The target is an arsenate reductase family protein from Amygdalobacter indicium.

Target sequence: MTLYAYRACSTCRRAEKWLQEHQIDYNFVSVKTANLQTSDIVRWQKLSNLPLKRFFNTSGQVYRRLNLKDKLATLTEDEQRQILISDGMLLKRPILVAENFVLVGFQEAEWAAKLDKLA

Starting binder, a 72-residue minibinder: GVKFSNMDDAFAYLKELFKHNKRIRKVIIKNLELTEKELDEEMPDIVDDVLQQYQDYEEFEISDDDVIKAIQ

Computed backbone of the complex, before any changes:
Amino acid sequence: MTLYAYRACSTCRRAEKWLQEHQIDYNFVSVKTANLQTSDIVRWQKLSNLPLKRFFNTSGQVYRRLNLKDKLATLTEDEQRQILISDGMLLKRPILVAENFVLVGFQEAEWAAKLDKLA
Amino acid sequence: GVKFSNMDDAFAYLKELFKHNKRIRKVIIKNLELTEKELDEEMPDIVDDVLQQYQDYEEFEISDDDVIKAIQ
Repeated sequence: MTLYAYRACSTCRRAEKWLQEHQIDYNFVSVKTANLQTSDIVRWQKLSNLPLKRFFNTSGQVYRRLNLKDKLATLTEDEQRQILISDGMLLKRPILVAENFVLVGFQEAEWAAKLDKLA
Repeated sequence: GVKFSNMDDAFAYLKELFKHNKRIRKVIIKNLELTEKELDEEMPDIVDDVLQQYQDYEEFEISDDDVIKAIQ
């Protein structure tokens, strides 16, 4: 499993501690250097069953500086995915990517429900 | 706590809080394992991270305890 995160992200740290306390192995990948493709986002949307909007850090500086609140609705989903991968600080974090599921943001109850099946 | 109806005001508030509040700075440094210099350099991104939890709300309130819980 791969955890897409940011080192100075407190929510990401809580997720890492939760994984470590439950003895779940994972690879850490920085959202700043992840080198994502739009096909990765398509796959993550499918595996999470979440709309593309849920993948954006909508409170973030980059999101606000690019005026994405007004702009995204005028774009196709493929255009939105191109923007999402253009700057890793646009990503909602953490994102946990497993073979058969993707979790966006850390929610302890949701993570327990998905990951207890691996025990 | 302090009430907000937009992210720009909340961002500016938290930047000043993280710049000047010694108690909160110590919590950040300890829990994120940063130096003082790293906190100051990463501050905009750390503030962004704390604000993620509020992104779906039109209005929200932030207390010092809310910030500390978000960091811990």

All structures and outcomes here come from computation, and none has been measured by experiment.

## Round 1: Positions 42 and 44

As a result of two binder substitutions, E to L at position 42 and P to D at position 44, predicted affinity increases. Both sit in helix 3. E42 forms a salt bridge with target K32, whereas L42 rests against target A8, a suitably nonpolar partner. Position 44 only grazes target Q61 either way, though removing proline may steady the helix. Either substitution could be responsible, and both enter the baseline, the best design so far.

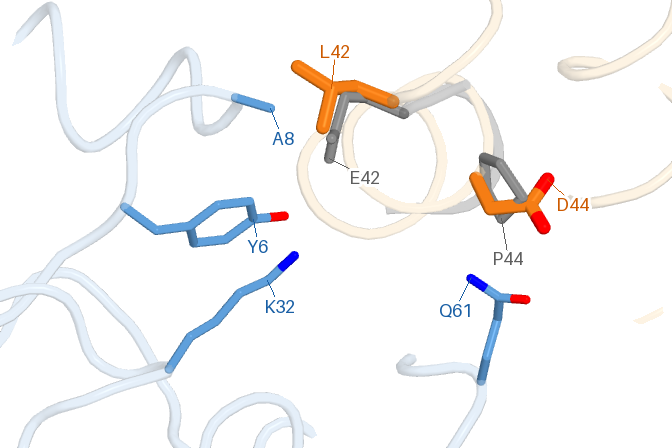
E to L at position 42 and P to D at position 44, with old side chains gray, new ones orange, and target Y6, A8, K32 and Q61 blue. Here and below, any dashes link polar atoms that lie close in one sampled model; some don't hold up in repeat predictions, and the text doesn't count them.

## Round 2: Positions 33 and 55

E to G at position 33 and Q to F at position 55: a much worse predicted binder. In the baseline's loops, E33 forms a salt bridge with target R13, while Q55 touches target S59 and hydrogen-bonds to K92. The variant cannot be placed reliably on the target, and neither substitution can be singled out.

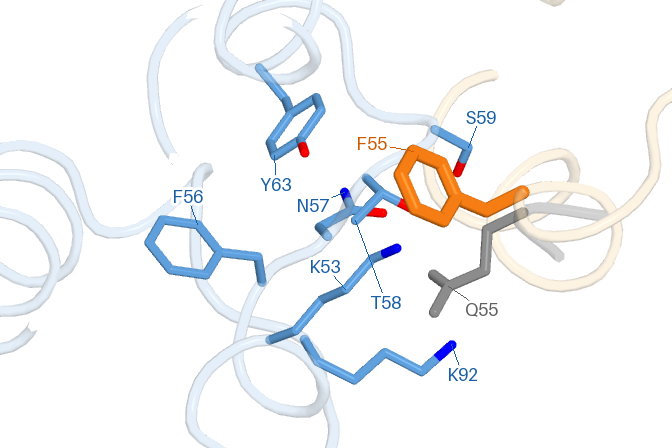
Q to F at position 55, overlaid on the baseline pose near target T58, S59 and K92.

## Round 3: Positions 48 and 49

Introducing D to T at position 48 and D to S at position 49 lowers predicted affinity. In helix 3, D48 lies against target G60 and Q61 and hydrogen-bonds to the Q61 backbone; threonine only skims them. S49 hydrogen-bonds to target S10 but lacks D49's salt bridge with target R93. Binder D45 also loses its bridge to target K32, so weaker charge pairing may contribute.

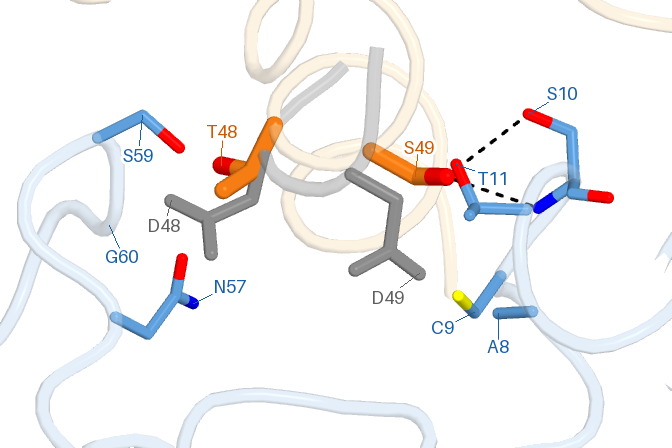
D to T at position 48 and D to S at position 49, near target C9, S10 and G60.

## Round 4: Position 46

Carrying I to W at position 46, the binder is expected to bind far more weakly than the baseline. I46, in helix 3, nestles against target A8. No dependable pose emerges with tryptophan, whose rings may be too large for the space.

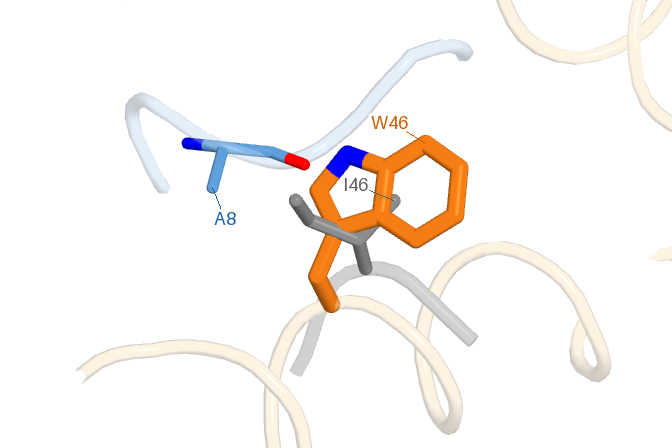
I to W at position 46, beside target A8.

## Round 5: Position 52

As a result of Q to L at position 52, modelled affinity falls sharply. Q52, in helix 3, touches target N57, hydrogen-bonds to the backbone of target R93, and uses its own backbone to bond with target S59. Leucine's branched, nonpolar side chain may suit this polar spot poorly, but its placement is uncertain.

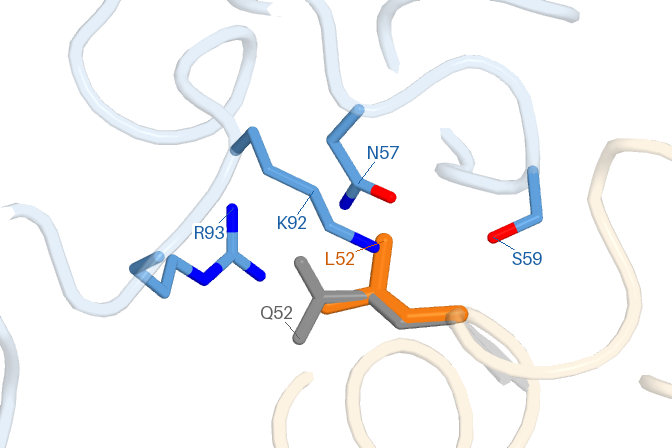
Q to L at position 52, overlaid on the baseline pose near target N57, S59 and R93.

## Round 6: Position 52

Q to K at position 52: a worse binder, by prediction. Lysine trades glutamine's contacts for a hydrogen bond to target T11, and binder M7 and L32 lose some packing. A positive charge may be unwelcome so near target K92 and R93.

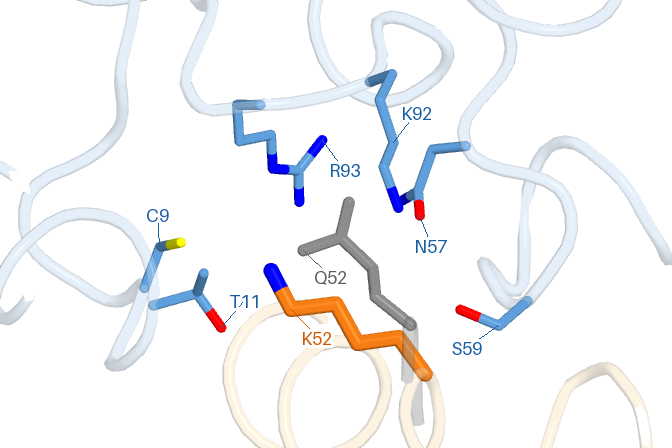
Q to K at position 52, near target T11, K92 and R93.

## Round 7: Position 52

Introducing Q to G at position 52 keeps predicted affinity about level. Glycine retains the backbone hydrogen bond to target S59, and binder Q55 gains a bond to target T58. Apparently, losing this side chain costs less than adding an ill-suited one. The baseline keeps Q52.

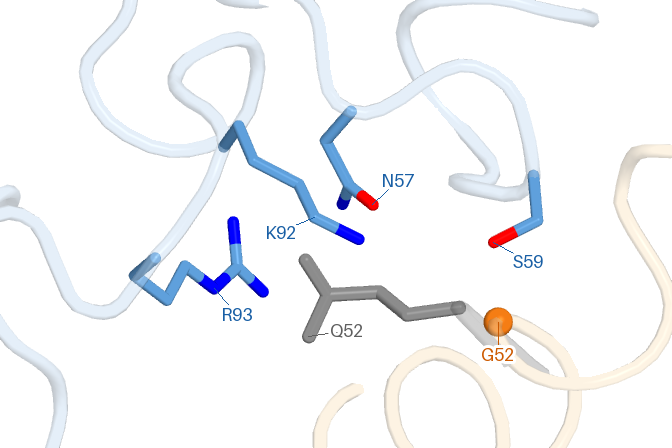
Q to G at position 52, near target N57, S59 and R93.

## Round 8: Position 45

With D to R at position 45, the modelled interaction is far weaker than the baseline's. D45, in helix 3, lies against target Y6 and M89 and forms a salt bridge with K32. Arginine plausibly repels that lysine, though there is no trustworthy pose to confirm it.

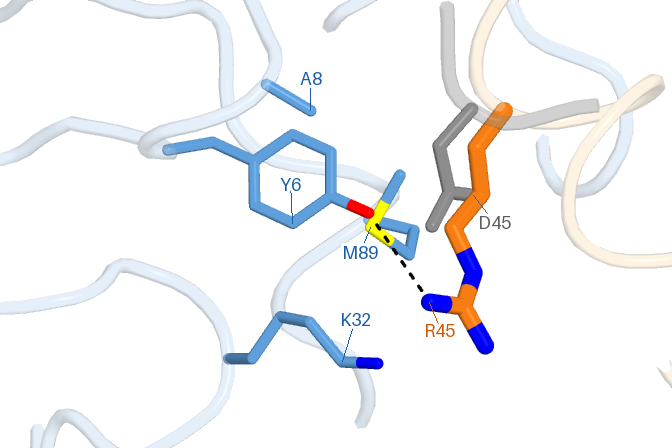
D to R at position 45, near target Y6, K32 and M89.

## Round 9: Position 49

As a result of D to R at position 49, predicted affinity drops steeply. D49 hydrogen-bonds to the backbone of target C9 and pairs with target R93. The variant has no clear binding position, perhaps because a long, positive side chain replaces a short, negative one.

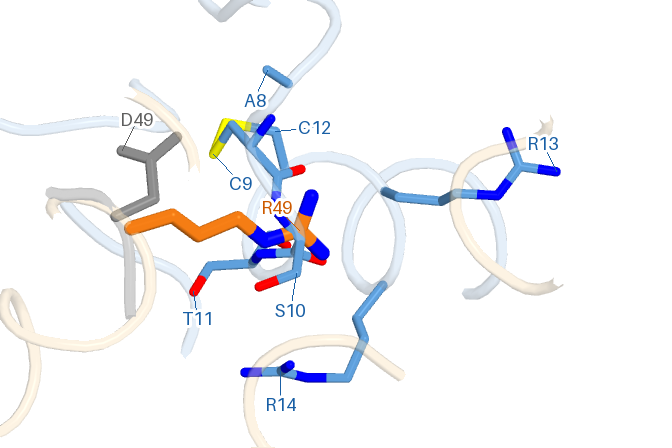
D to R at position 49, overlaid on the baseline pose near target C9, S10 and R13.

## Round 10: Position 49

D to Y at position 49: a much poorer predicted binder, again without a reliable pose. Tyrosine cannot replace the salt bridge to target R93. The earlier variant containing serine suffers less, which suggests that size matters alongside charge.

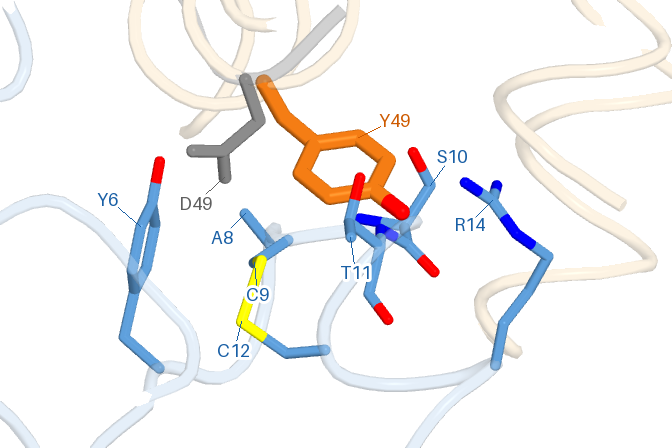
D to Y at position 49, overlaid on the baseline pose near target Y6, C9 and S10.

## Round 11: Position 45

Introducing D to W at position 45 raises predicted affinity. The salt bridge to target K32 disappears, but the backbone hydrogen bond to target Y6 survives, and packing extends beyond target Y6 and M89 to V31, K32, G88 and R93. The broad rings probably repay the lost charge pair by covering nonpolar surface, which even lysine and arginine offer along their stems. W45 joins the baseline.

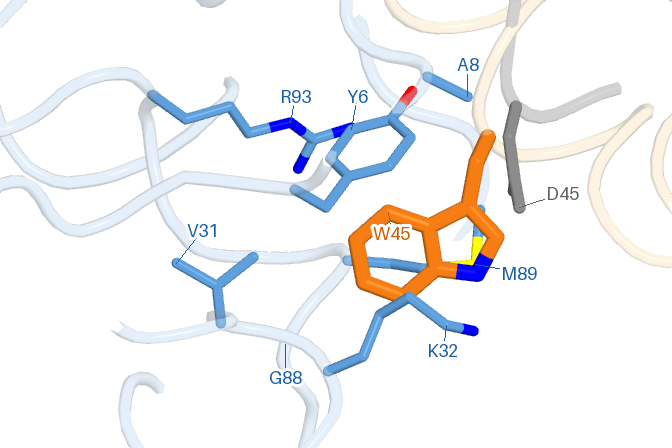
D to W at position 45, among target Y6, V31, K32, G88, M89 and R93.

## Round 12: Position 48

Carrying D to Q at position 48, the binder forms a far weaker predicted interaction than the baseline. Its pose is unresolved. Longer and neutral, glutamine may fail to reproduce aspartate's fit against target G60 and the Q61 backbone.

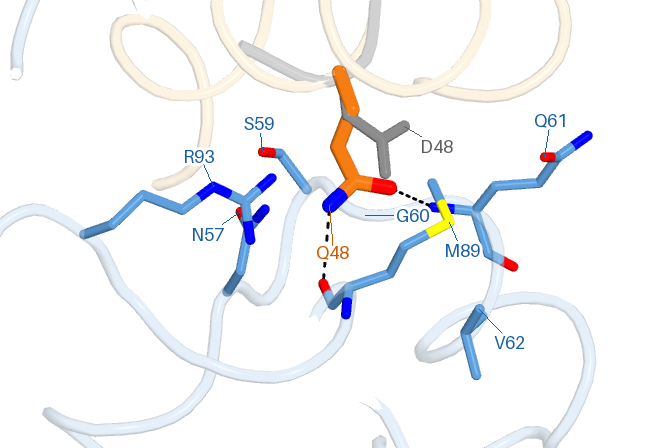
D to Q at position 48, near target G60 and Q61.

## Round 13: Position 70

As a result of A to F at position 70, computed affinity increases greatly. In helix 4, A70 hydrogen-bonds through its backbone to target S10 and R14. F70 keeps the R14 bond and presses against S10, which binder L32 no longer covers. The ring may fill space that alanine leaves open, although these modest contact changes hardly explain so large a gain. F70 is carried forward.

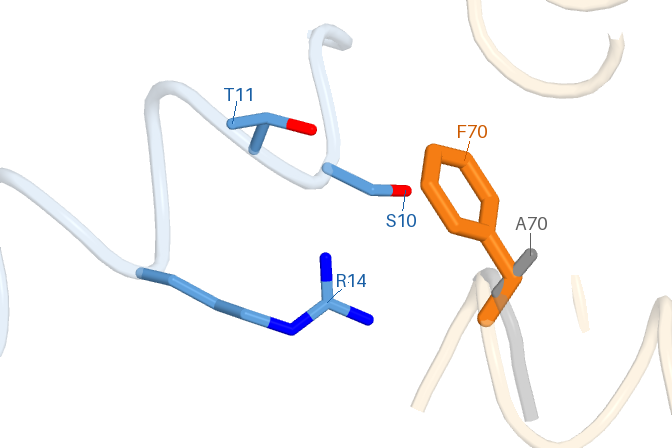
A to F at position 70, near target S10, T11 and R14.

## Round 14: Position 48

D to L at position 48: a far worse binder in the prediction. Leucine touches target G60 and M89, and its backbone bonds to target S59, but the hydrogen bond to the target's Q61 backbone is gone. Together with the threonine and glutamine variants, this points to a need for aspartate's particular reach and charge.

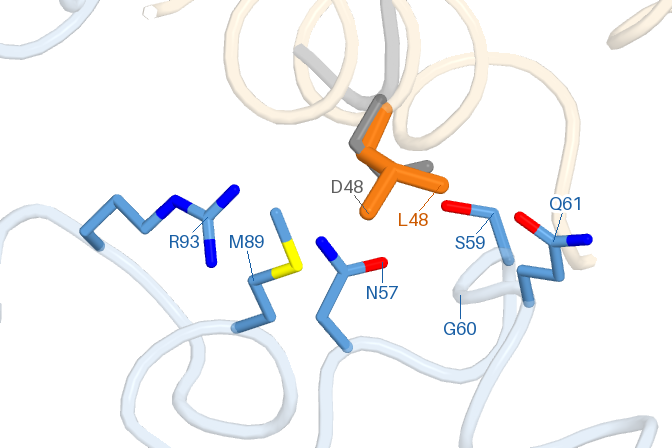
D to L at position 48, near target S59, G60, Q61 and M89.

## Round 15: Position 69

Introducing K to D at position 69 leaves expected affinity essentially unchanged. Either residue in this helix 4 position merely brushes target R14, probably too lightly for the charge reversal to matter. K69 stays.

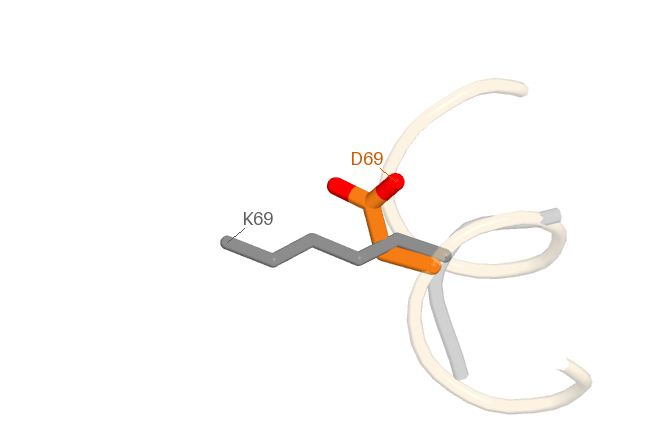
K to D at position 69, with no target residue close enough to draw.

## Round 16: Positions 11 and 55

With F to M at position 11 and Q to F at position 55, predicted binding is far weaker than the baseline's. In helix 1, M11 meets target Q61 as F11 does, while F55 turns a glancing contact with target S59 into packing. Elsewhere, binder K15 and D44 gain bonds to target Q61, but binder E33 and E38 lose theirs to target R7. F55 appears in both this setback and round 2, making it suspect, though neither isolates it.

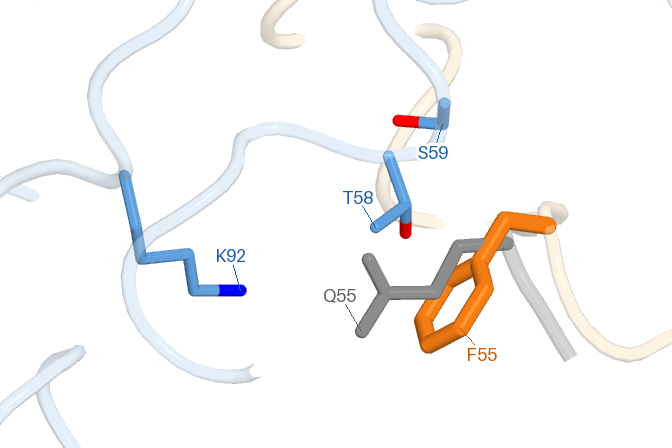
Q to F at position 55, near target T58, S59 and K92.

## Round 17: Position 33

After E to D at position 33, predicted affinity holds. The shorter loop residue keeps its backbone hydrogen bond to target R7 but loses the salt bridge with target R13, suggesting that this bridge adds little. The baseline retains E33.

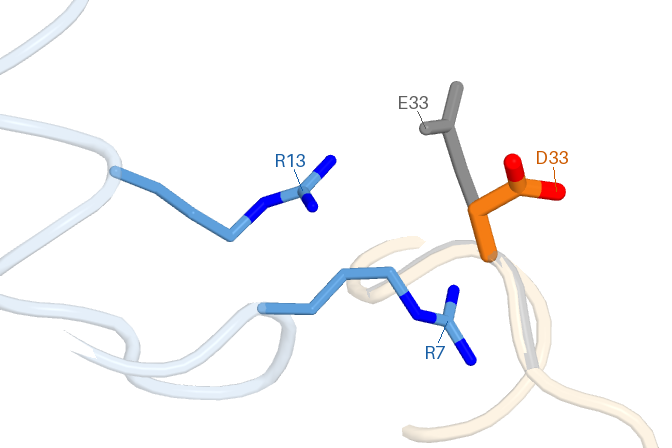
E to D at position 33, near target R7 and R13.

## Round 18: Positions 44 and 45

D to E at position 44 and W to D at position 45: a much worse modelled binder. E44 gains a hydrogen bond to target Q61, and D45 restores the salt bridge with target K32, but packing against target V31, G88 and R93 vanishes. Given round 11, losing tryptophan is the likely cause, though E44 may contribute.

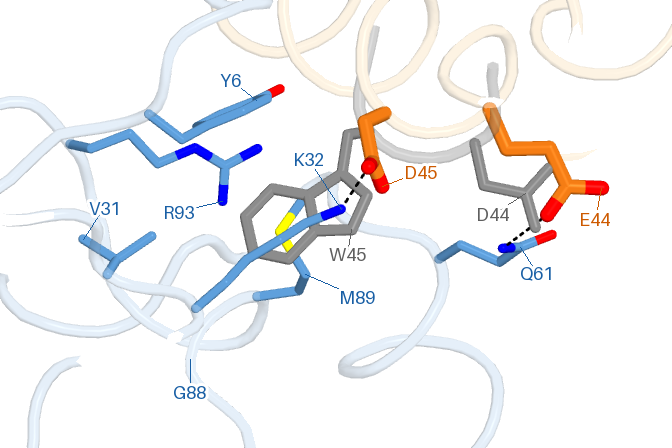
D to E at position 44 and W to D at position 45, near target Y6, K32, Q61 and M89.

## The resulting design

The best design overall is the baseline from round 13, combining E to L at position 42, P to D at position 44, D to W at position 45 and A to F at position 70. It is predicted to bind far better than the starting binder, with a confidently modelled interface.

Final sequence: GVKFSNMDDAFAYLKELFKHNKRIRKVIIKNLELTEKELDELMDWIVDDVLQQYQDYEEFEISDDDVIKFIQ

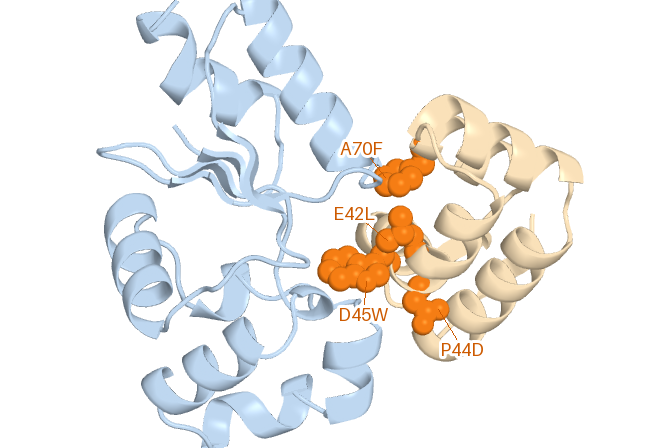
The whole final complex, with the target pale blue, the binder pale orange and the side chains that differ from the start as orange spheres.

## What this target wants

The predictions favor an interface built around binder helix 3. They prefer tryptophan at position 45, covering the target patch around Y6, V31 and M89, and short, acidic side chains at positions 48 and 49, meeting the target's Q61 backbone and R93 respectively. In helix 4, they strongly favor phenylalanine over alanine at position 70, against target S10. Binder L42 and D44 are favored as a pair.

There is some freedom too, as the binder tolerates glycine at position 52 and aspartate at 33 or 69. The predictions argue against arginine at 45, tryptophan at 46, replacing either aspartate at 48 or 49, and leucine or lysine at 52. Phenylalanine at 55 also deserves caution, although that evidence comes only from paired substitutions.